# Shaping a minibinder against 8-oxo-dGTP diphosphatase

The starting design is a helical minibinder of 72 residues that lays its first two helices against a bacterial 8-oxo-dGTP diphosphatase. All structures and effects described here come from a structural model, so they are plausible predictions that no experiment has checked.

Target sequence: MIRTVVGILARAEKVLVGQRPEGKPYSGYWEFPGGKIEPDETAIDALRRELQEELDITVISAQPWFEHTHTYPDKTVLLEMWRVTAFSGEPLGKENQLLRWVTLPEMLELRLLEGNWPIIKKIKTLFSQQED

Starting binder sequence: RRLVSEDAFENLKRNLVQLLRYFFFIGELDESDAEYFAKVLSKIFERLSKEQYKELKRAAEEILEEYRRRRR

This is the structural model for those sequences.
Amino acid sequence: MIRTVVGILARAEKVLVGQRPEGKPYSGYWEFPGGKIEPDETAIDALRRELQEELDITVISAQPWFEHTHTYPDKTVLLEMWRVTAFSGEPLGKENQLLRWVTLPEMLELRLLEGNWPIIKKIKTLFSQQED
Amino acid sequence: RRLVSEDAFENLKRNLVQLLRYFFFIGELDESDAEYFAKVLSKIFERLSKEQYKELKRAAEEILEEYRRRRR
């Protein structure tokens, strides 16, 4: 089982997604930013490192949200999902990935990495709150 | 009125198939999730050609037929 962190950056009912660059498995698929937790690394330290490396942002605050396990044909991945509630800098694709801020309807037009539907349903709850 | 591109249509078709499989076979989506995403997809359906709509409908029917076969 591979342990990973995923950062959910939300802004004005949009979330940040990135397209996997050339030379990686599933090149061209869209995913949420994040990466492997290294040996002896905490999940929050991994999140900070990955988001700095991938997006050139500094995480100011983030909260663990939920976990999701997905089994691909060749591996099982545990995704530790974090809500990034404050950060400094403006995200840019430091690893030559394209970035997009997307609404949930816009996300359905993207080539999403498999196994994302349970994650997407969690993200919809972030935006389905009603003002009363 | 903007029609979906061919790339967007292929993504929508794949996403619809995954949605239906997660609902019927994997059980990680409940009925309220399926209703929500069906509403989202219905807004996109207005931007499909007749041929694209028929193709999506056939893809959905194949999943439903598979589901009914497994219940027998």
């Amino acid at each position: 089982m591979i342990r990973t962190v995923v950062g959910i950056l939300a802004r004005a009912e949009k979330v940040l997604v990135g397209q996997r660059p050339e030379g990686k498995p599933y090149s061209g698929y869209w995913e949420f930013p994040g990466g492997k937790i290294e040996p002896d690394e905490t999940a929050i330290d991994a999140l900070r490192r990955e988001l700095q490396e991938e997006l050139d942002i500094t995480v100011i605050s983030a909260q663990p949200w939920f976990e999701h396990t997905h089994t691909y044909p060749d591996k099982t991945v545990l995704l530790e999902m974090w809500r990034v509630t404050a950060f400094s800098g403006e995200p840019l694709g430091k690893e030559n990935q394209l970035l997009r801020w997307v609404t949930l309807p816009e996300m359905l037009e993207l080539r999403l990495l498999e196994g994302n539907w349970p994650i997407i349903k969690k993200i919809k709850t972030l935006f389905s709150q009603q003002e009363d | 009125r903007r029609l979906v591109s061919e790339d967007a249509f292929e993504n929508l078709k794949r996403n619809l198939v995954q949605l239906l499989r997660y609902f019927f076979f994997i059980g990680e989506l409940d009925e309220s999730d399926a209703e929500y995403f069906a509403k989202v997809l219905s807004k996109i359906f207005e931007r499909l050609s007749k041929e694209q709509y028929k193709e999506l409908k056939r893809a959905a029917e194949e999943i439903l037929e598979e589901y009914r076969r497994r219940r027998r």

On binder helix 1, Asn11 hydrogen-bonds to the backbone of target Glu109, and Asn15 to that of target Leu108 and Leu110. Farther along, binder Gln18, Leu19 and Tyr22 gather around target Trp117.

On helix 2, binder Tyr36, Phe37, Val40 and Leu41 cover a hydrophobic surface that includes target Leu104, Pro105, Leu108 and Ile120. Salt bridges join binder Asp33 to target Lys121 and Lys124, and binder Arg47 to target Glu109.

Every mutation is made in the binder, and each mutant is compared with the baseline, the best design up to that point.

## Helix 1 and its neighbours

If you make Asn11Lys and Arg47Lys in this binder, predicted binding falls sharply. The original residues both engage target Glu109, but the mutant cannot be placed reliably, so its contacts are unknown. Lys11 may be repelled by target Arg111, although the two mutations cannot be judged separately. The starting design remains the baseline.

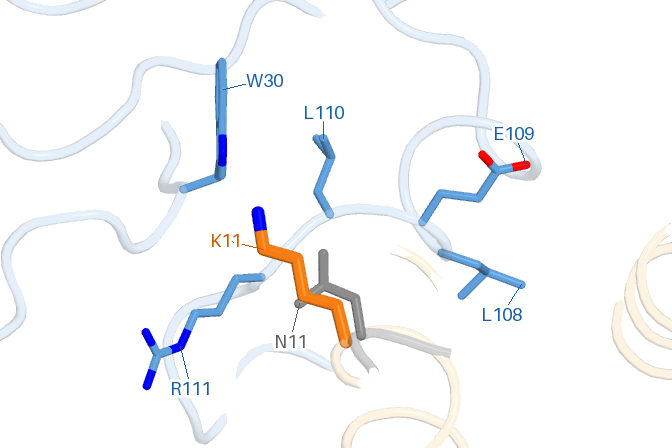
Asn11Lys overlaid on the earlier pose, with the old side chain gray, the new one orange, and target residues including Glu109, Leu110 and Arg111 blue. Throughout, dashed lines are the polar contacts of just the one model drawn; the discussion ignores those that don't recur across predictions.

Adding Asn11Asp and Ile44Val should leave binding about the same. Asp11 trades the hydrogen bond to the target's Glu109 backbone for a salt bridge with its Arg111, while Val44 rests against Glu109. One polar contact may compensate for the other. Neither mutation is kept.

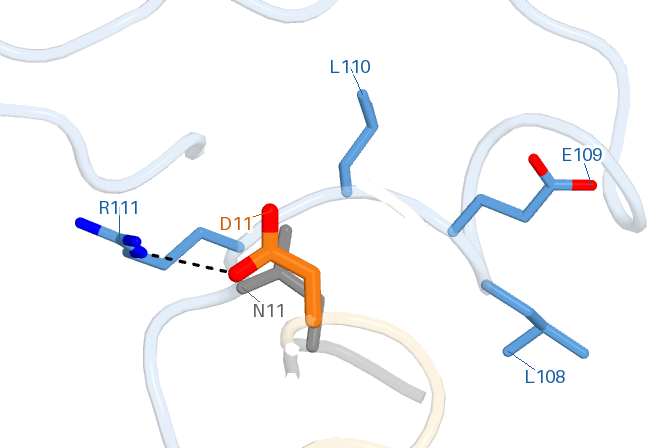
Asn11Asp beside target Leu108, Glu109, Leu110 and Arg111.

All told, the Gln18Tyr and Leu41Gln mutant is predicted to bind more weakly. In the baseline, Gln18 lies against target Trp117 and Leu41 against target Leu108; the mutant has no dependable placement. A polar amide facing a leucine could be costly, as could the bulky tyrosine. Both are discarded.

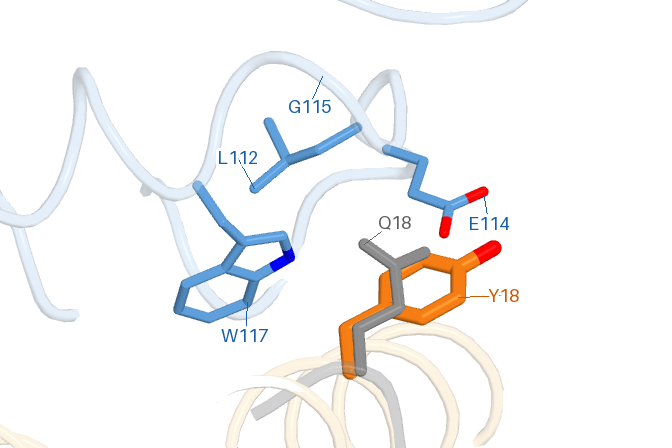
Gln18Tyr near target Leu112, Glu114 and Trp117.

If you make Tyr22Val, computed binding goes down. Tyrosine spans target Trp117 and Pro118, whereas valine reaches only the tryptophan, and binder Phe37 also loses contact with target Lys124. The broad ring probably covers surface that a short, branched side chain cannot, and Tyr22 stays.

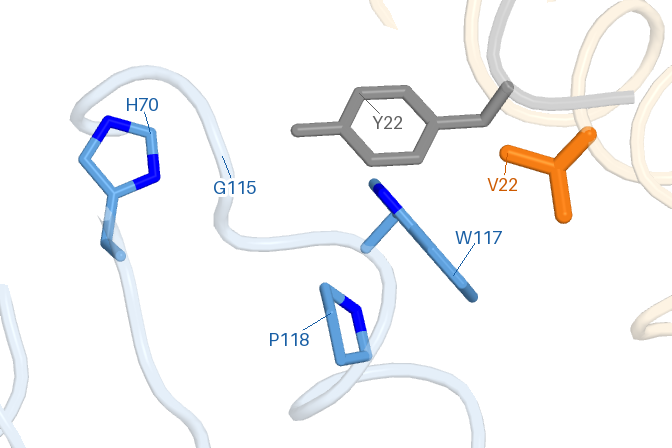
Tyr22Val beside target Trp117 and Pro118.

Adding Leu29Phe should make binding tighter. In the loop between the binder's first two helices, leucine only grazes target Trp117 and Lys121, and phenylalanine grazes just Lys121. Elsewhere, binder Asn15 gains contact with target Leu112. Target Lys124 leaves binder Phe37 and gains a salt bridge to binder Asp30 and a hydrogen bond to Ser32. The benefit seems indirect, perhaps through a resettled loop. Leu29Phe enters the baseline.

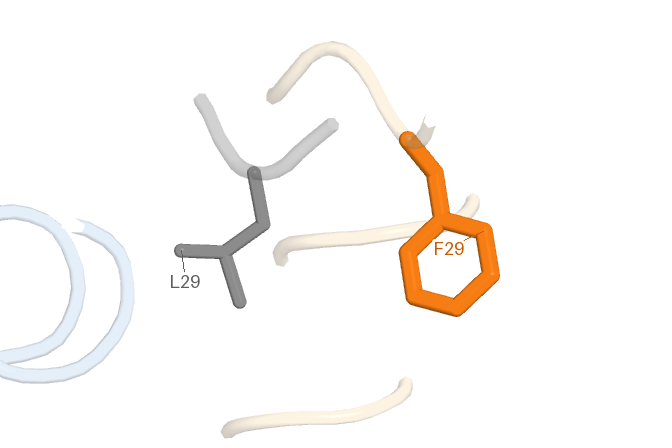
Leu29Phe, with the previous binder overlaid on the new pose.

Taken together, Asn11Ser and Phe23Arg are expected to weaken binding. Ser11 bonds to the backbone of target Arg111 instead of Glu109, and Arg23 gives up the phenylalanine's contact with target Lys121, possibly through charge repulsion. The recently gained contacts of binder Asn15 and Asp30 also disappear. Either mutation could be responsible, and neither is retained.

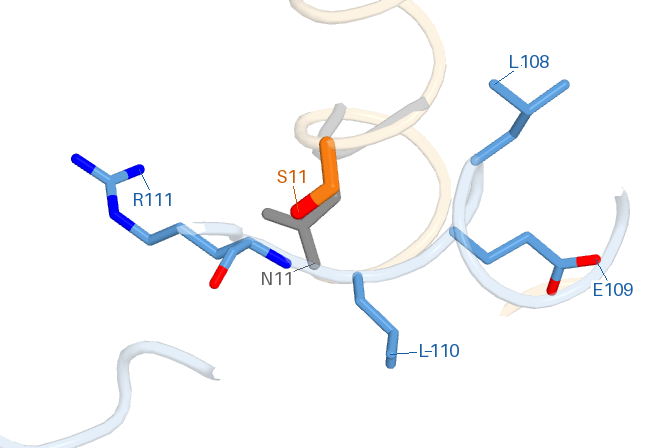
Asn11Ser beside target Glu109, Leu110 and Arg111.

If you make Val4Ala and Gln18Asn, modelled binding declines. Ala4, in the binder's opening loop, loses a light touch on target Glu109, which binder Leu3 now meets. Asn18 still lies against target Trp117 but lacks the baseline glutamine's hydrogen bond to target Glu114, perhaps because it is a methylene shorter. The baseline stands.

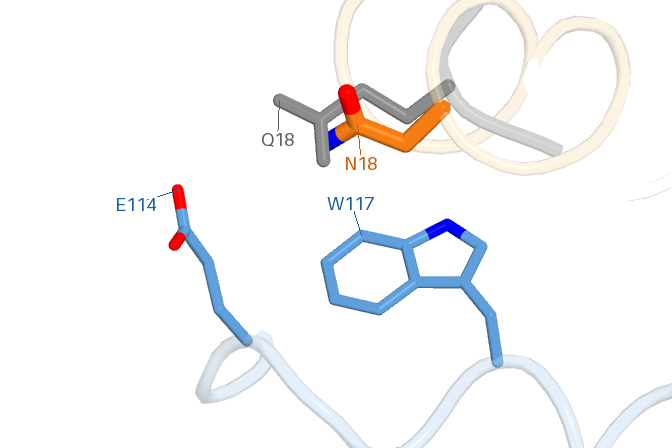
Gln18Asn with target Glu114 and Trp117.

## The paired faces of helices 1 and 2

Adding Tyr36Phe and Lys39Arg should strengthen binding. Phe36 keeps the ring's contacts with target Leu104 and Lys124, so the hydroxyl appears dispensable. Arg39 loses the lysine's salt bridge to target Glu131 and only brushes target Phe127 and Ser128.

Across on helix 1, binder Gln18 gains a hydrogen bond to target Trp117, while Leu19 and Phe23 reach target Leu108 and Lys124, respectively. Other contacts lapse, including binder Glu28's backbone hydrogen bond to target Lys121. Better seating of helix 1 may explain the gain, which belongs to the pair. Both mutations join the baseline.

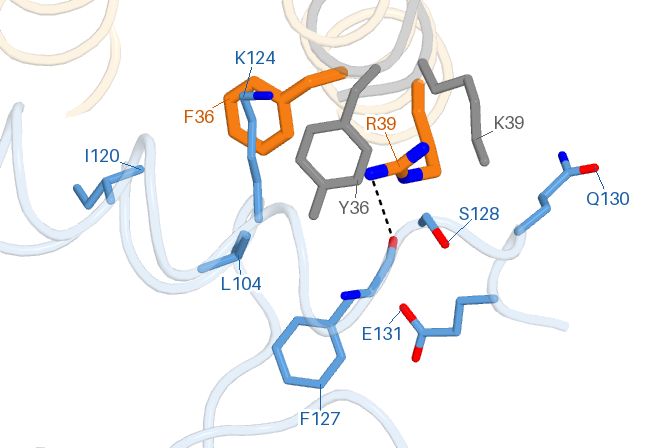
Tyr36Phe and Lys39Arg among target Leu104, Lys124, Phe127, Ser128 and Glu131.

Overall, the Ala8Arg and Asn11Ala mutant is predicted to bind far more weakly. Arg8 forms a salt bridge with target Glu109, but Ala11 loses the backbone hydrogen bond and merely skims the target from Leu108 to Arg111. A new charge pair apparently cannot replace the asparagine's close fit, though Arg8 may carry its own cost. Both are dropped.

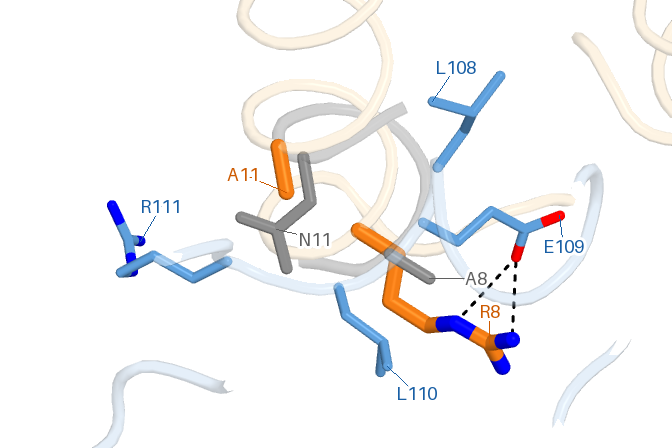
Asn11Ala and Ala8Arg along target residues Leu108 to Arg111.

If you make Asn15Met and Phe23Gln, predicted binding drops steeply, and the mutant's position on the target becomes uncertain. Methionine cannot reproduce the asparagine's hydrogen bonds to the backbone of target Leu108 and Leu110. Glutamine lacks the ring that rests on target Lys121 and Lys124. Either loss could matter, and the baseline is unchanged.

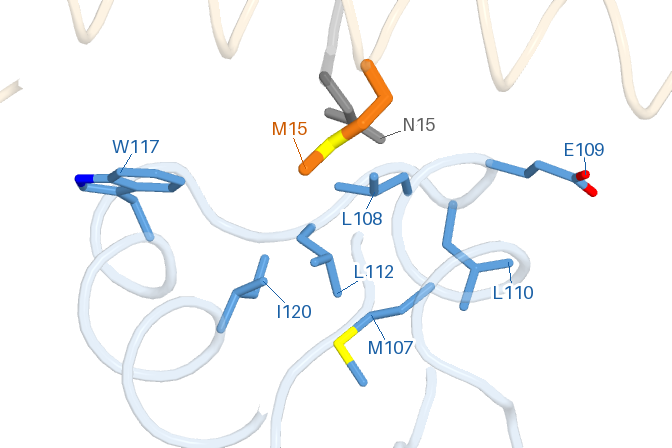
Asn15Met among target Leu108, Leu110, Leu112 and Trp117.

Adding Arg39Asn should make little difference to binding. The arginine only skirts target Phe127 and Ser128, and asparagine finds no lasting partner, so there is probably little to lose. Arg39 stays.

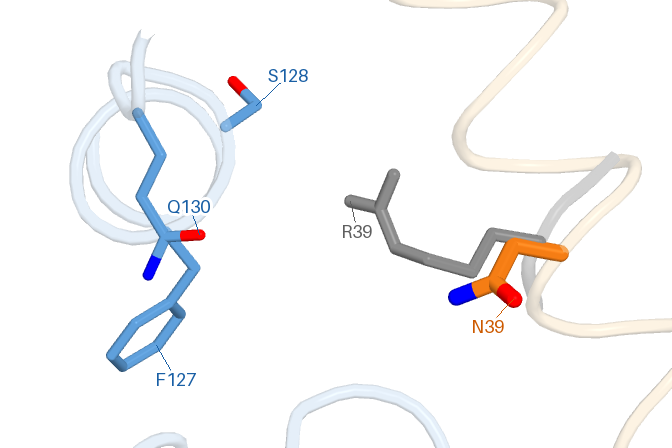
Arg39Asn near target Phe127, Ser128 and Gln130.

All told, the Gln18Glu and Val40Leu mutant is expected to bind more strongly. Glu18 preserves both the packing and the hydrogen bond with target Trp117. Where Val40 scarcely reaches target Pro105 and Leu108, leucine sits against both and against Leu104, and binder Glu28 regains its bond to target Lys121. Fuller hydrophobic coverage is a reasonable explanation, but the glutamate may contribute too. Both are carried forward.

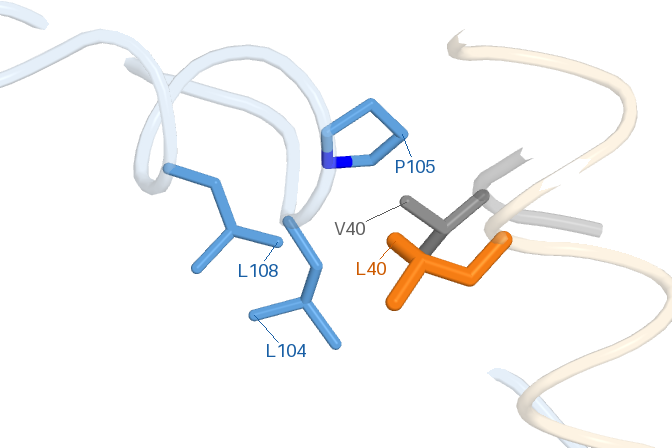
Val40Leu facing target Leu104, Pro105 and Leu108.

If you make Leu16His, computed binding falls a long way. Leu16, on helix 1, has only glancing contact with target Leu108. Histidine has no steady contact, and binder Leu40 loses target Leu104. These small changes hardly explain so large an effect; the leucine may support the packing between the binder's own helices. Leu16 is retained.

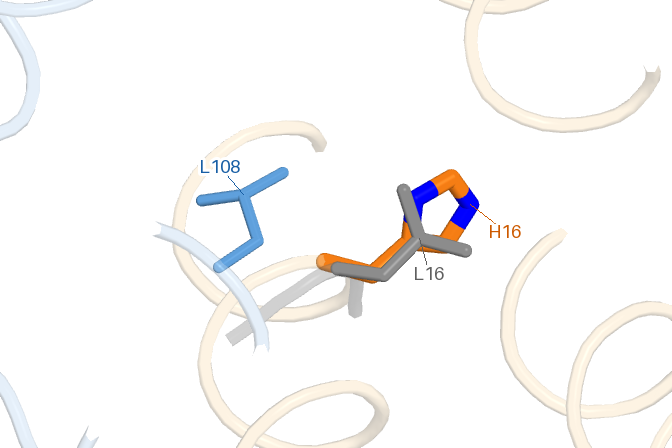
Leu16His near target Leu108.

Adding Phe23Leu should make binding weaker. Phenylalanine lies against target Lys121 and Lys124, whereas leucine just brushes Lys121, and binder Leu19 also loses target Leu108. This single mutation suggests that the lysines' long aliphatic stems favor a broad ring, consistent with the earlier mutants carrying arginine or glutamine here. Phe23 stays.

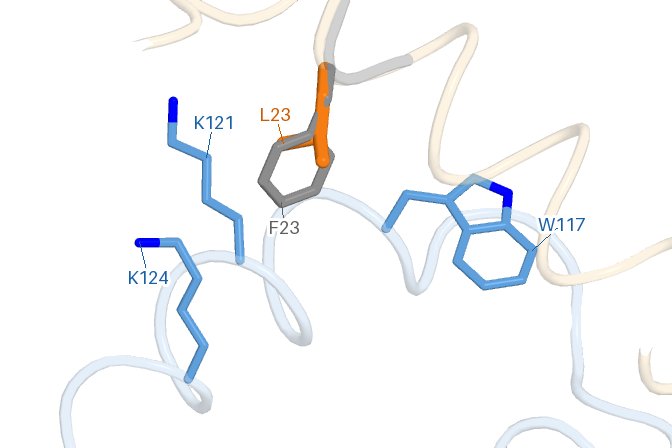
Phe23Leu with target Trp117, Lys121 and Lys124.

## The rim around target Glu109 and positions beyond it

Taken together, Ile44Val and Arg47Gln leave predicted binding about where it was. Valine preserves the isoleucine's contact with target Pro105. Gln47 loses the salt bridge to target Glu109, but binder Arg2 takes up that partner and binder Lys43 pairs with target Glu13. These exchanges may balance, and neither mutation is adopted.

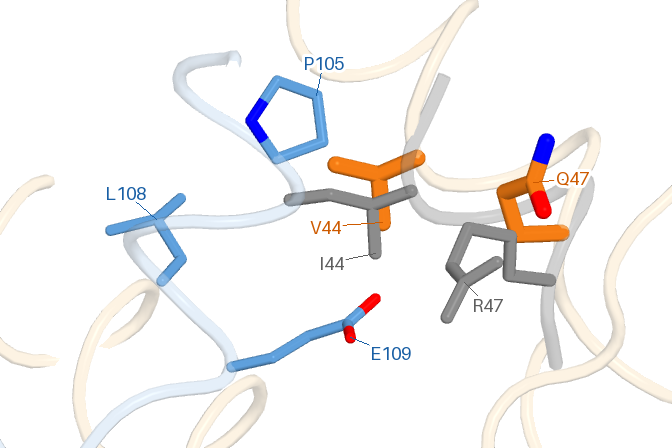
Ile44Val and Arg47Gln near target Pro105, Leu108 and Glu109.

If you make Arg47His, modelled binding goes up. Histidine gives up the salt bridge to target Glu109 and makes no persistent target contact. Binder Lys43 pairs with target Glu13, while binder Leu19 and Phe23 lose target Leu108 and Lys124, respectively. The preceding mutant shows these same shifts without a gain, so the contacts do not explain the result. Arg47His enters the baseline.

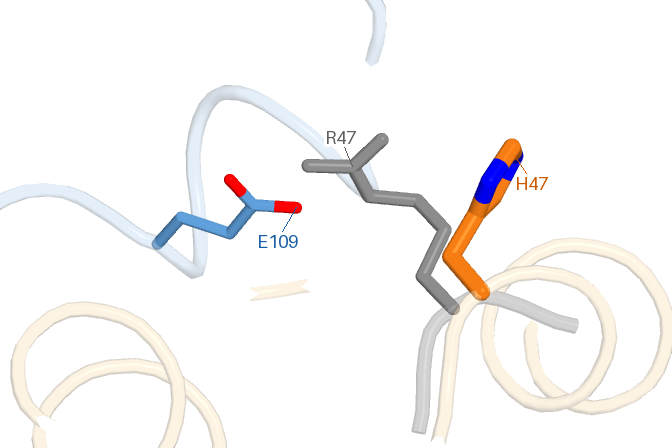
Arg47His near target Glu109.

Adding Val4Leu and Leu16His should make binding much weaker. Leu4 touches target Glu109 as valine does, and His16 again loses the light contact with target Leu108. Binder Ala8 and Leu12 come away from target Glu109, and binder Glu18 loses its hydrogen bond to target Trp117. Given its effect alone, Leu16His is the likelier cause. Both are discarded.

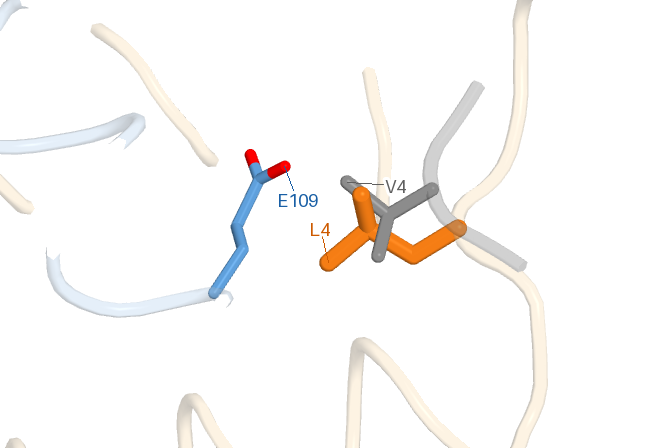
Val4Leu beside target Glu109.

Overall, the Glu35Arg and Leu64Val mutant is predicted to bind about as well as the baseline. Neither position, on helices 2 and 3 respectively, holds a contact with the target before or after, which probably explains the tolerance. Neither mutation is kept.

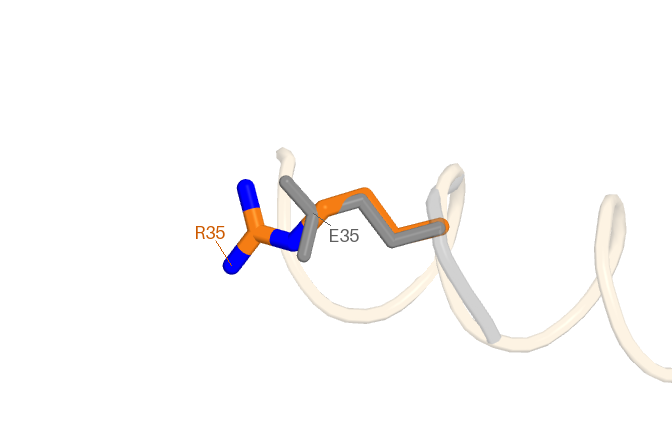
Glu35Arg, with no target residue near enough to be drawn.

## The assembled interface

The best design carries Gln18Glu, Leu29Phe, Tyr36Phe, Lys39Arg, Val40Leu and Arg47His. It is predicted to bind far better than the starting design, with a confidently modelled interface.

Final binder sequence: RRLVSEDAFENLKRNLVELLRYFFFIGEFDESDAEFFARLLSKIFEHLSKEQYKELKRAAEEILEEYRRRRR

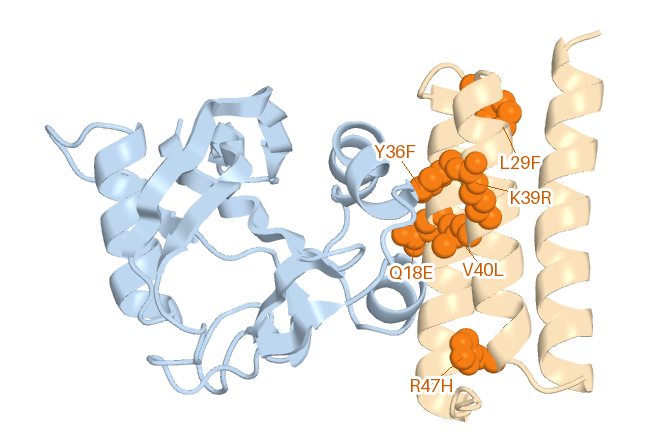
The final complex, with the target pale blue, the binder pale orange and the side chains that differ from the start as orange spheres.

The predictions favor a binder whose first helix offers short polar side chains to the target backbone from Leu108 to Leu110. Asparagine serves at binder positions 11 and 15, and aspartate appears tolerable at 11, although both positions are tested only in double mutants. Around target Trp117, Pro118 and Lys121, the preferred binder residues are glutamate or glutamine at 18, leucine at 19 and aromatic rings at 22 and 23.

On helix 2, the favored design keeps Asp33 paired with target Lys121 and Lys124, and covers target Leu104, Pro105 and Leu108 with hydrophobic side chains at 36, 40 and 44. Binder Leu16, Phe29 and His47 are preferred despite little or no direct contact, while positions 35, 39 and 64 seem permissive.

The predictions argue against replacing the rings at binder positions 22 and 23 with smaller side chains, putting histidine at 16, or stripping the hydrogen-bonding groups from 11 and 15. They also caution against judging a mutant by a single salt bridge, since one can appear as predicted binding falls and vanish as it improves.